Q: The target is 3-dehydroquinate dehydratase from Enterococcaceae, with this sequence: MSKLKVRNLELGKGKPKVCVPLVAKNFEELFSEALRISQLDCDVIEWRADYFMYAHDERFMKKAAYFVRYAIDDKPLIFTYRTLQEGGGQHIGLDDYIKLNRMMMDTGLVDVVDLEFEMVLEKPSDIMVHAKEKNVKVLLSKHNHLLTPEKNQMYETIKDMYQLGGDISKLSVTPNSQQDVLNVLEISNKVKENHPEIPFVLISMGEMGQLSRMTGELYGSVLTYASNGKYLSAPGQLPISVVREGMEVIGYKRGSK

The starting binder is a nanobody: QVQLVESGGGLVQAGGSLRLSCTASGYTGNFPIMAWYRQAPGKERELVAAIDMDGDTYYADSVKGRFTISRDNTKNTVSLQMDSLKPEDTAVYYCNALTGEDDGFYSKKFWGQGTQVTVSS

Modelled complex:
């Protein structure tokens, strides 16, 4: 039984779903990339609007969103403006961040909005309630590009995201040793076992952490992020085919396909 | 029920012109996007041109400068003027349109039946 449904996609049922980034700086690139990416063997598309030069223009964003939805048809869409603080492409102030995400919810064209956990905590607002009213799922996210936090801290962060009302809890961390990767897998398993109600993604980034991108069927992550053939949205992302082949090997059951 | 009807296809010599037209009915709102696709035998369907409600357009590289998309919002009609036609433009051309956000479900694309365009050498 799935933990969360987004359009016809069932997260938490079977293998992790493969998400790829849609990245473009202008409208022509955005539409052509969306058309290309819609043909890739991915389950979910994440629009990384932090690279888009018109991301602060409400009217242009609504037009762009229609073209993106047109290009990707009924494929699930995550809208993400990654802040500079968490590794994104452009600066945005807190009030504008909230305004942009609310506006995108209002379009009816996005299925999931990525809201950074720290931004939501810094300014209490009704944005979580607004998402529910618009039937938009919230992915709460946090990125540590420097290190892997202490095990209990990672565990509590995932739980705190859920308690705040996130439909998906996402934590991405950076390994400085193989022990850091093992700690991510251990905490992934602990969340899976102790909190089967929480859809989550826990990633060990970079080349060192690539195992965490292929093992979600065992350890509980509901999404895995792959490159779109031109762009990596985070360090250590692998091509779609590599991720799918790895998941097939790791999830192999005798007599199954 | 949304219904799209294409017209204007036919046989033309290379270098010639054709104008395709498509009228949408059965929807009371505007279509945020209207577009033309084409499919040659043995190939996948490809986007040719798209146009939004404001008249902003997109063209595939293979047709830029030769094809012009336009729309008439009062009649819910989209047209494709095809000039300087080449044998490789031979295909079935399909009209399509995207419904707006207030249809009770997600926005949805609707397709016409297609019209044949054949460009002879």
């Amino acid at each position: 039984m799935s933990k969360l449904k987004v359009r016809n996609l069932e997260l938490g049922k079977g293998k992790p779903k493969v998400c790829v980034p849609l990245v473009a700086k202008n409208f022509e690139e955005l539409f052509s990339e969306a058309l290309r990416i819609s043909q890739l063997d991915c389950d979910v598309i994440e629009w990384r609007a932090d690279y888009f030069m018109y991301a602060h223009d409400e009217r242009f964003m609504k037009k762009a969103a229609y073209f993106v939805r047109y290009a990707i048809d009924d494929k699930p869409l995550i809208f993400t403006y990654r802040t500079l603080q968490e590794g994104g492409g452009q600066h945005i102030g807190l009030d504008d961040y909230i305004k942009l995400n609310r506006m995108m919810m209002d379009t009816g064209l996005v299925d999931v909005v990525d809201l950074e956990f720290e931004m939501v905590l810094e300014k209490p607002s009704d944005i979580m309630v607004h998402a529910k009213e618009k039937n938009v799922k919230v992915l709460l996210s946090k990125h540590n590009h420097l290190l892997t936090p202490e095990k209990n801290q990672m565990y509590e962060t995932i739980k705190d995201m859920y308690q705040l009302g996130g439909d998906i809890s996402k934590l991405s961390v950076t390994p400085n040793s193989q022990q850091d990767v093992l700690n991510v897998l251990e905490i992934s398993n602990k969340v899976k076992e102790n909190h089967p109600e929480i859809p989550f993604v826990l990633i060990s980034m970079g080349e060192m952490g690539q195992l965490s991108r292929m093992t979600g069927e065992l350890y509980g992550s509901v999404l895995t992020y792959a490159s779109n053939g031109k762009y990596l949205s985070a360090p250590g992302q692998l091509p779609i085919s590599v991720v799918r082949e790895g998941m097939e090997v790791i999830g192999y059951k005798r007599g199954s396909k | 029920q949304v219904q799209l009807v294409e017209s204007g296809g036919g046989l033309v010599q290379a270098g010639g012109s054709l104008r395709l037209s498509c009228t949408a009915s059965g929807y009371t709102g505007n279509f945020p996007i209207m577009a033309w696709y084409r499919q040659a035998p043995g190939k996948e369907r490809e986007l040719v041109a798209a146009i939004d409600m404001d008249g902003d357009t997109y063209y595939a590289d293979s047709v830029k400068g030769r094809f012009t998309i336009s729309r008439d919002n009062t009649k819910n009609t989209v047209s494709l003027q095809m000039d300087s036609l080449k044998p490789e433009d031979t295909a079935v051309y399909y009209c399509n349109a995207l419904t707006g956000e207030d249809d009770g479900f997600y926005s949805k694309k609707f397709w016409g039946q297609g019209t044949q365009v054949t460009v002879s050498s």

Where do they meet?

A: Mainly on the target's helices, where F31, L35, Y66, F67 and Y70 form a hydrophobic surface bordered by charged residues such as E28, K63 and D73. All three nanobody CDRs and some framework residues take part. Numbering is sequential along each chain and follows no antibody scheme. Every structure and every gain or loss in binding is a computed prediction, unverified by measurement.

Q: What does K109F in CDR3 do?

A: It is predicted to be severely damaging. Binder K109 hydrogen-bonds to the backbone of target Y70 and lies against Y70 and D73. Phenylalanine cannot donate that bond, which may explain why no reliable binding pose emerges.

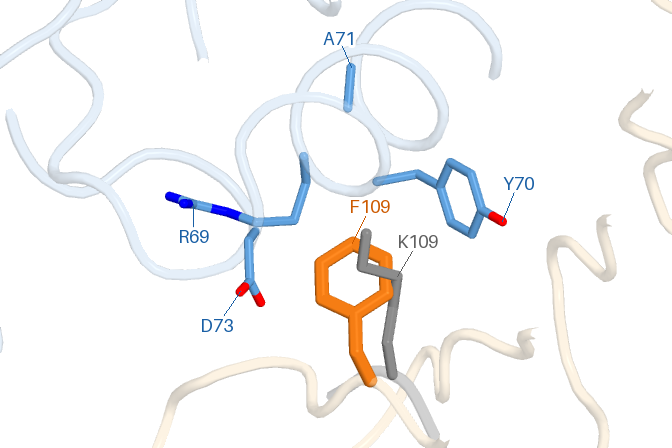
K109F near target R69, Y70, A71 and D73, with the old side chain gray, the new one orange and target residues blue. Here and below, any dashes link polar atoms that lie close in one sampled model; a bond that most other predictions lack is treated as absent in the text.

Q: And P32T in CDR1?

A: This variant is far inferior by the score. The proline rests on target Y66, whereas with threonine the complex cannot be placed confidently. A polar, branched side chain may suit that aromatic neighbor poorly.

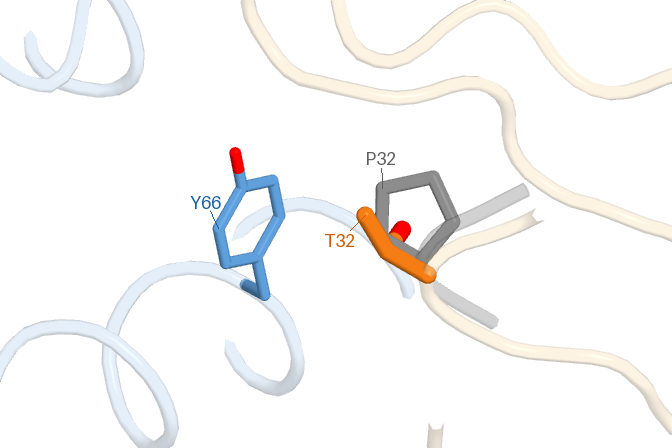
P32T beside target Y66.

Q: How about Y58F in CDR2 with L98W in CDR3?

A: The variant is expected to be a much stronger binder and becomes the parent sequence. F58 keeps the tyrosine's contacts with target E28 and F31. W98 retains Y66 and Y70 and also reaches target R69, which binder E101 now touches too. The broad indole plausibly covers more surface, but the two substitutions' effects cannot be separated.

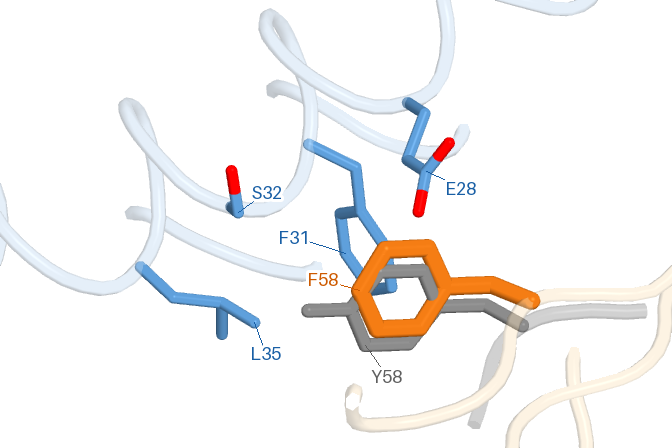
Y58F with target E28, F31, S32 and L35.

Q: What happens with I33N in CDR1?

A: It is predicted to be highly damaging, and the pose becomes uncertain. I33 sits against target F67 and Y70, where a polar amide would probably be buried without good hydrogen-bond partners.

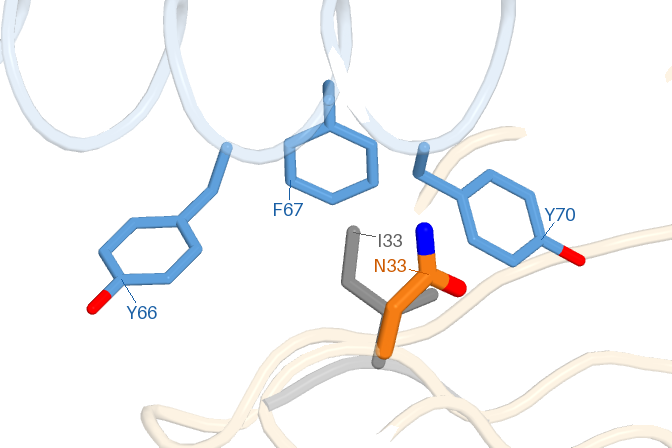
I33N overlaid on the parent's pose, near target Y66, F67 and Y70.

Q: What about F58G with E101L in CDR3?

A: A much weaker binder is expected. Glycine gives up the ring's packing on target E28 and F31, only grazing the latter. Leucine keeps target L109 but loses the glutamate's salt bridge to R7 and contact with R69. Binder K64 also trades its salt bridge with target E28 for a hydrogen bond to S32. Either substitution could be responsible.

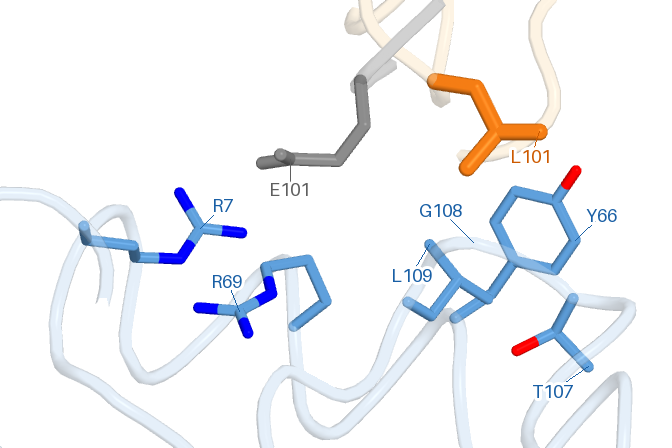
E101L near target R7, R69 and L109.

Q: How does N96S in CDR3 fare?

A: By the score it is far inferior. Serine still hydrogen-bonds to target Y70 but lacks the asparagine's packing against it, suggesting that fit matters alongside the bond. The loop's contacts also shift, with binder D102 replacing E101 at target R7 and R69.

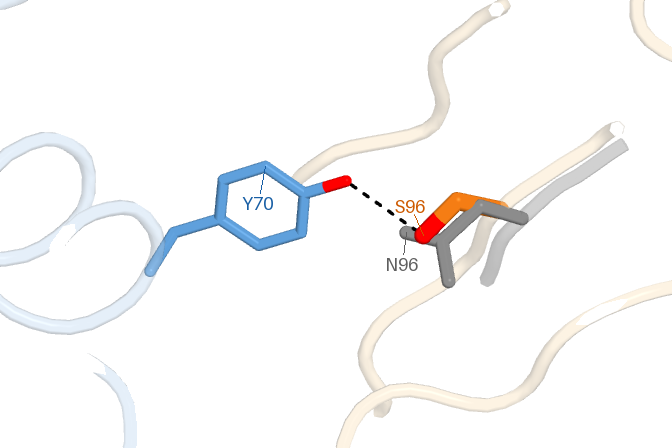
N96S beside target Y70.

Q: And F58N with W98L?

A: The pair is predicted to be very damaging and yields no dependable pose. It removes the rings that meet target F31 at one end and Y66, R69 and Y70 at the other. The starting design docks with L98, so suspicion falls more on N58, though that is not tested alone.

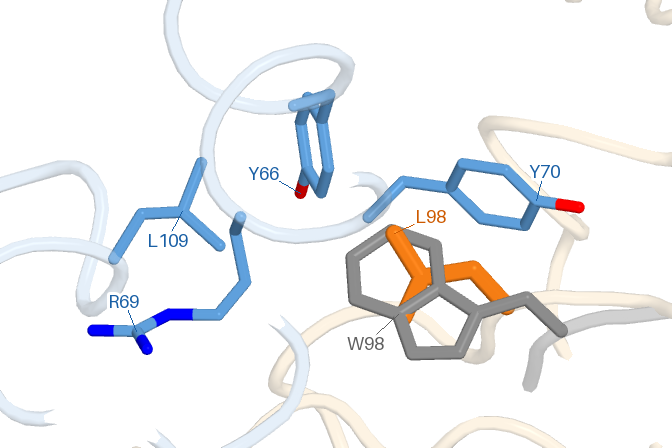
W98L with target Y66, R69, Y70 and L109.

Q: What does N30I in CDR1 do?

A: It is predicted to be tolerated, with no real change, and is not carried forward. Neither side chain makes lasting contact with the target, which fits the neutral result.

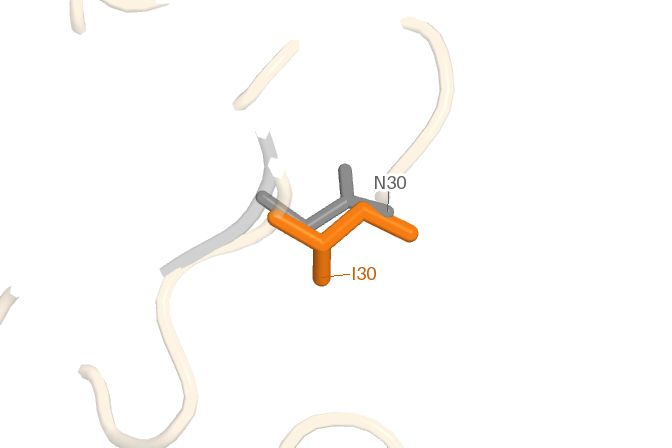
N30I, with no target residue close enough to show.

Q: What about I33W?

A: This is expected to be a far weaker binder, with no credible pose. Tryptophan is hydrophobic but probably too bulky for the space isoleucine fills against target F67 and Y70. Together with I33N, it suggests that both size and polarity matter here.

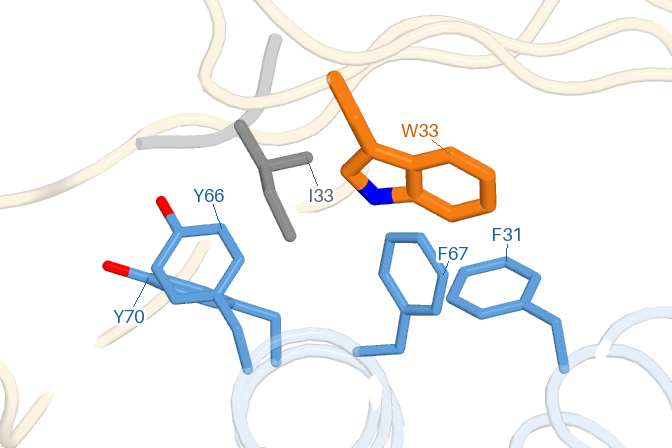
I33W among target F31, Y66, F67 and Y70.

Q: How do F58L and E101D do together?

A: They are markedly inferior by the score. Leucine lacks the flat ring that meets target F31, and aspartate has less reach than the glutamate that pairs with target R7. Without a trustworthy pose, these remain guesses.

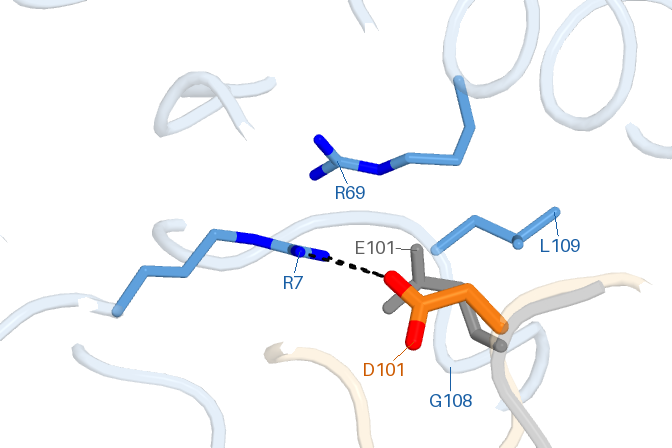
E101D near target R7, R69, G108 and L109.

Q: And D52S in CDR2 with E101T?

A: The combination is predicted to be strongly damaging. Serine stays against target F67 but loses the salt bridge to K63, and binder D54 loses its bridge to that lysine too. T101 only brushes target R7, R69 and L109. Lost charge pairing is a plausible cause, with each substitution's share unknown.

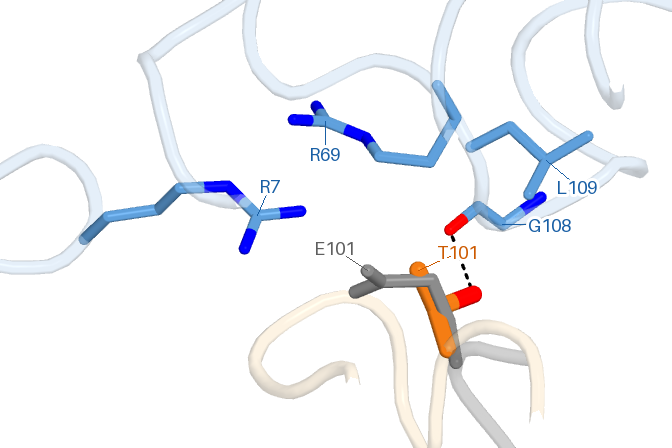
E101T with target R7, R69, G108 and L109.

Q: What happens with T57A in CDR2 and E101P?

A: This variant is superior by the score and is the new parent sequence. Position 57 scarcely reaches target F27 either way. P101 keeps target L109 while giving up R7 and R69, so the salt bridge to R7 appears dispensable. Unfavorable pairings of binder E101 with target D74 and binder D61 with target E28 also disappear. That relief, or a stiffer loop, might help, but neither substitution can be credited alone.

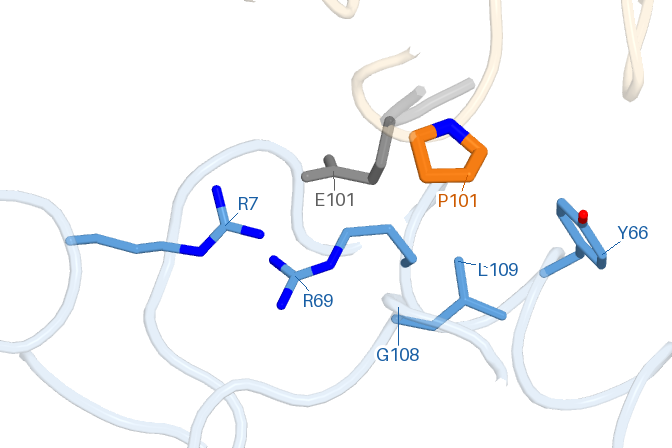
E101P near target R7, R69 and L109.

Q: What about P32A with W98M?

A: They are predicted to be tolerated, leaving the result about level, so the parent sequence stays. Alanine still touches target Y66, which suggests that proline itself is not required. Methionine holds target R69 and Y70 but loses Y66. A long nonpolar side chain seems able to stand in for the indole, at least in this pairing.

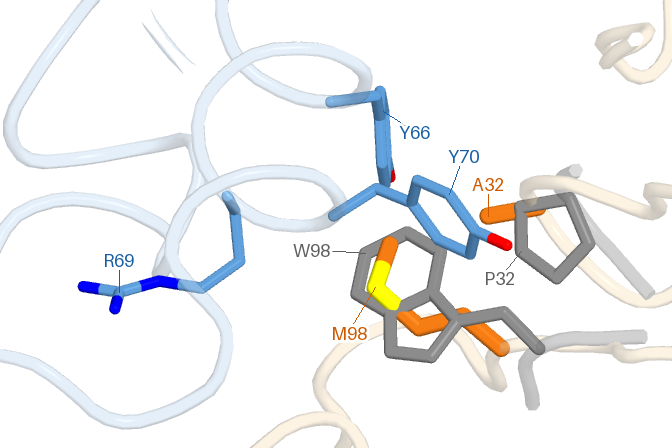
W98M and P32A with target Y66, R69 and Y70.

Q: And I33L with D56H in CDR2?

A: The variant is expected to bind about as well, and the parent sequence is unchanged. Leucine, similar in size and character to isoleucine, keeps target F67 and Y70. Histidine exchanges a salt bridge with target K63 for packing against F27, F60 and F67, perhaps an even trade.

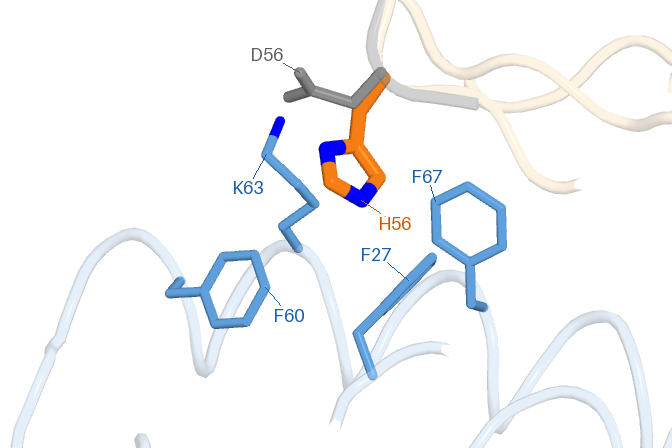
D56H among target F27, F60, K63 and F67.

Q: How does D52T with F58Y fare?

A: A considerably weaker binder is expected. Threonine keeps target F67, but binder positions 52 and 54 both lose their salt bridges to K63, as in the D52S variant. Tyrosine retains target F31 while losing E28 and S32. The recurring pattern points toward D52, although the restored hydroxyl may also cost something.

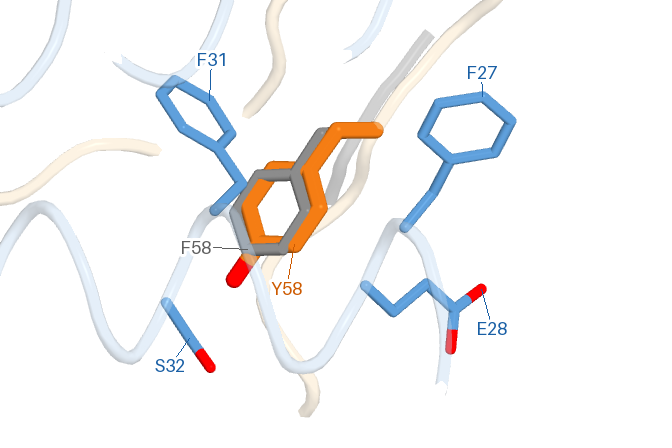
F58Y with target F27, E28, F31 and S32.

Q: What does F105R in CDR3 do?

A: It is predicted to be advantageous and is carried forward. The phenylalanine has no persistent target contact, and the arginine only skims target R7, a like charge. The contacts do not explain the gain.

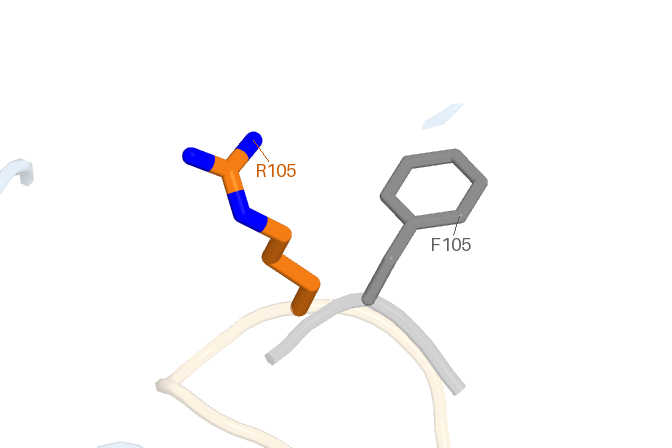
F105R with the old binder overlaid on the new pose and no target residue close enough to show.

Q: Which design is best overall?

A: The one combining T57A, Y58F, L98W, E101P and F105R. It is far superior to the start by the score, and its interface is modelled with confidence.

Its sequence is: QVQLVESGGGLVQAGGSLRLSCTASGYTGNFPIMAWYRQAPGKERELVAAIDMDGDAFYADSVKGRFTISRDNTKNTVSLQMDSLKPEDTAVYYCNAWTGPDDGRYSKKFWGQGTQVTVSS

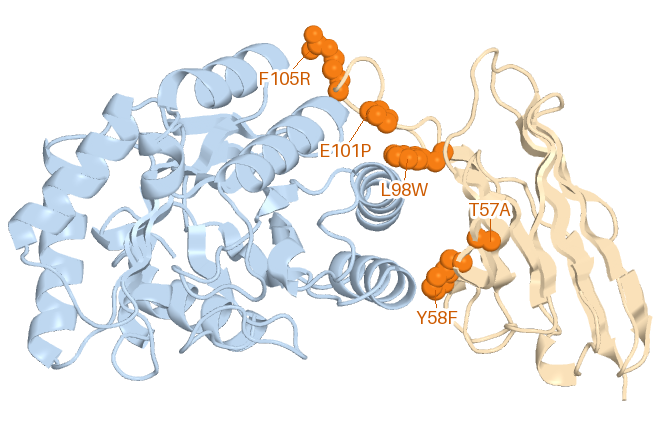
The final complex, with the target pale blue, the binder pale orange and side chains that differ from the start as orange spheres.

Q: What does this target want from a binder?

A: The predictions favor close nonpolar coverage of its aromatic residues. That means isoleucine or leucine at binder position 33 against target F67 and Y70, phenylalanine at 58 against F31, and tryptophan or perhaps methionine at 98 against R69 and Y70. Proline or alanine at 32 suits target Y66, and proline at 101 can rest on target L109.

They also favor specific polar partners: binder N96 and K109 hydrogen-bonding to target Y70, and binder D52, supported by D54, pairing with target K63. The charges at binder positions 56 and 101 look replaceable, and arginine is preferred to phenylalanine at 105 for unclear reasons.

The predictions argue against a polar or oversized residue at binder position 33, threonine at 32, serine at 96 and phenylalanine at 109. Losing the ring at 58 or the acid at 52 also looks risky, though that evidence comes only from paired substitutions.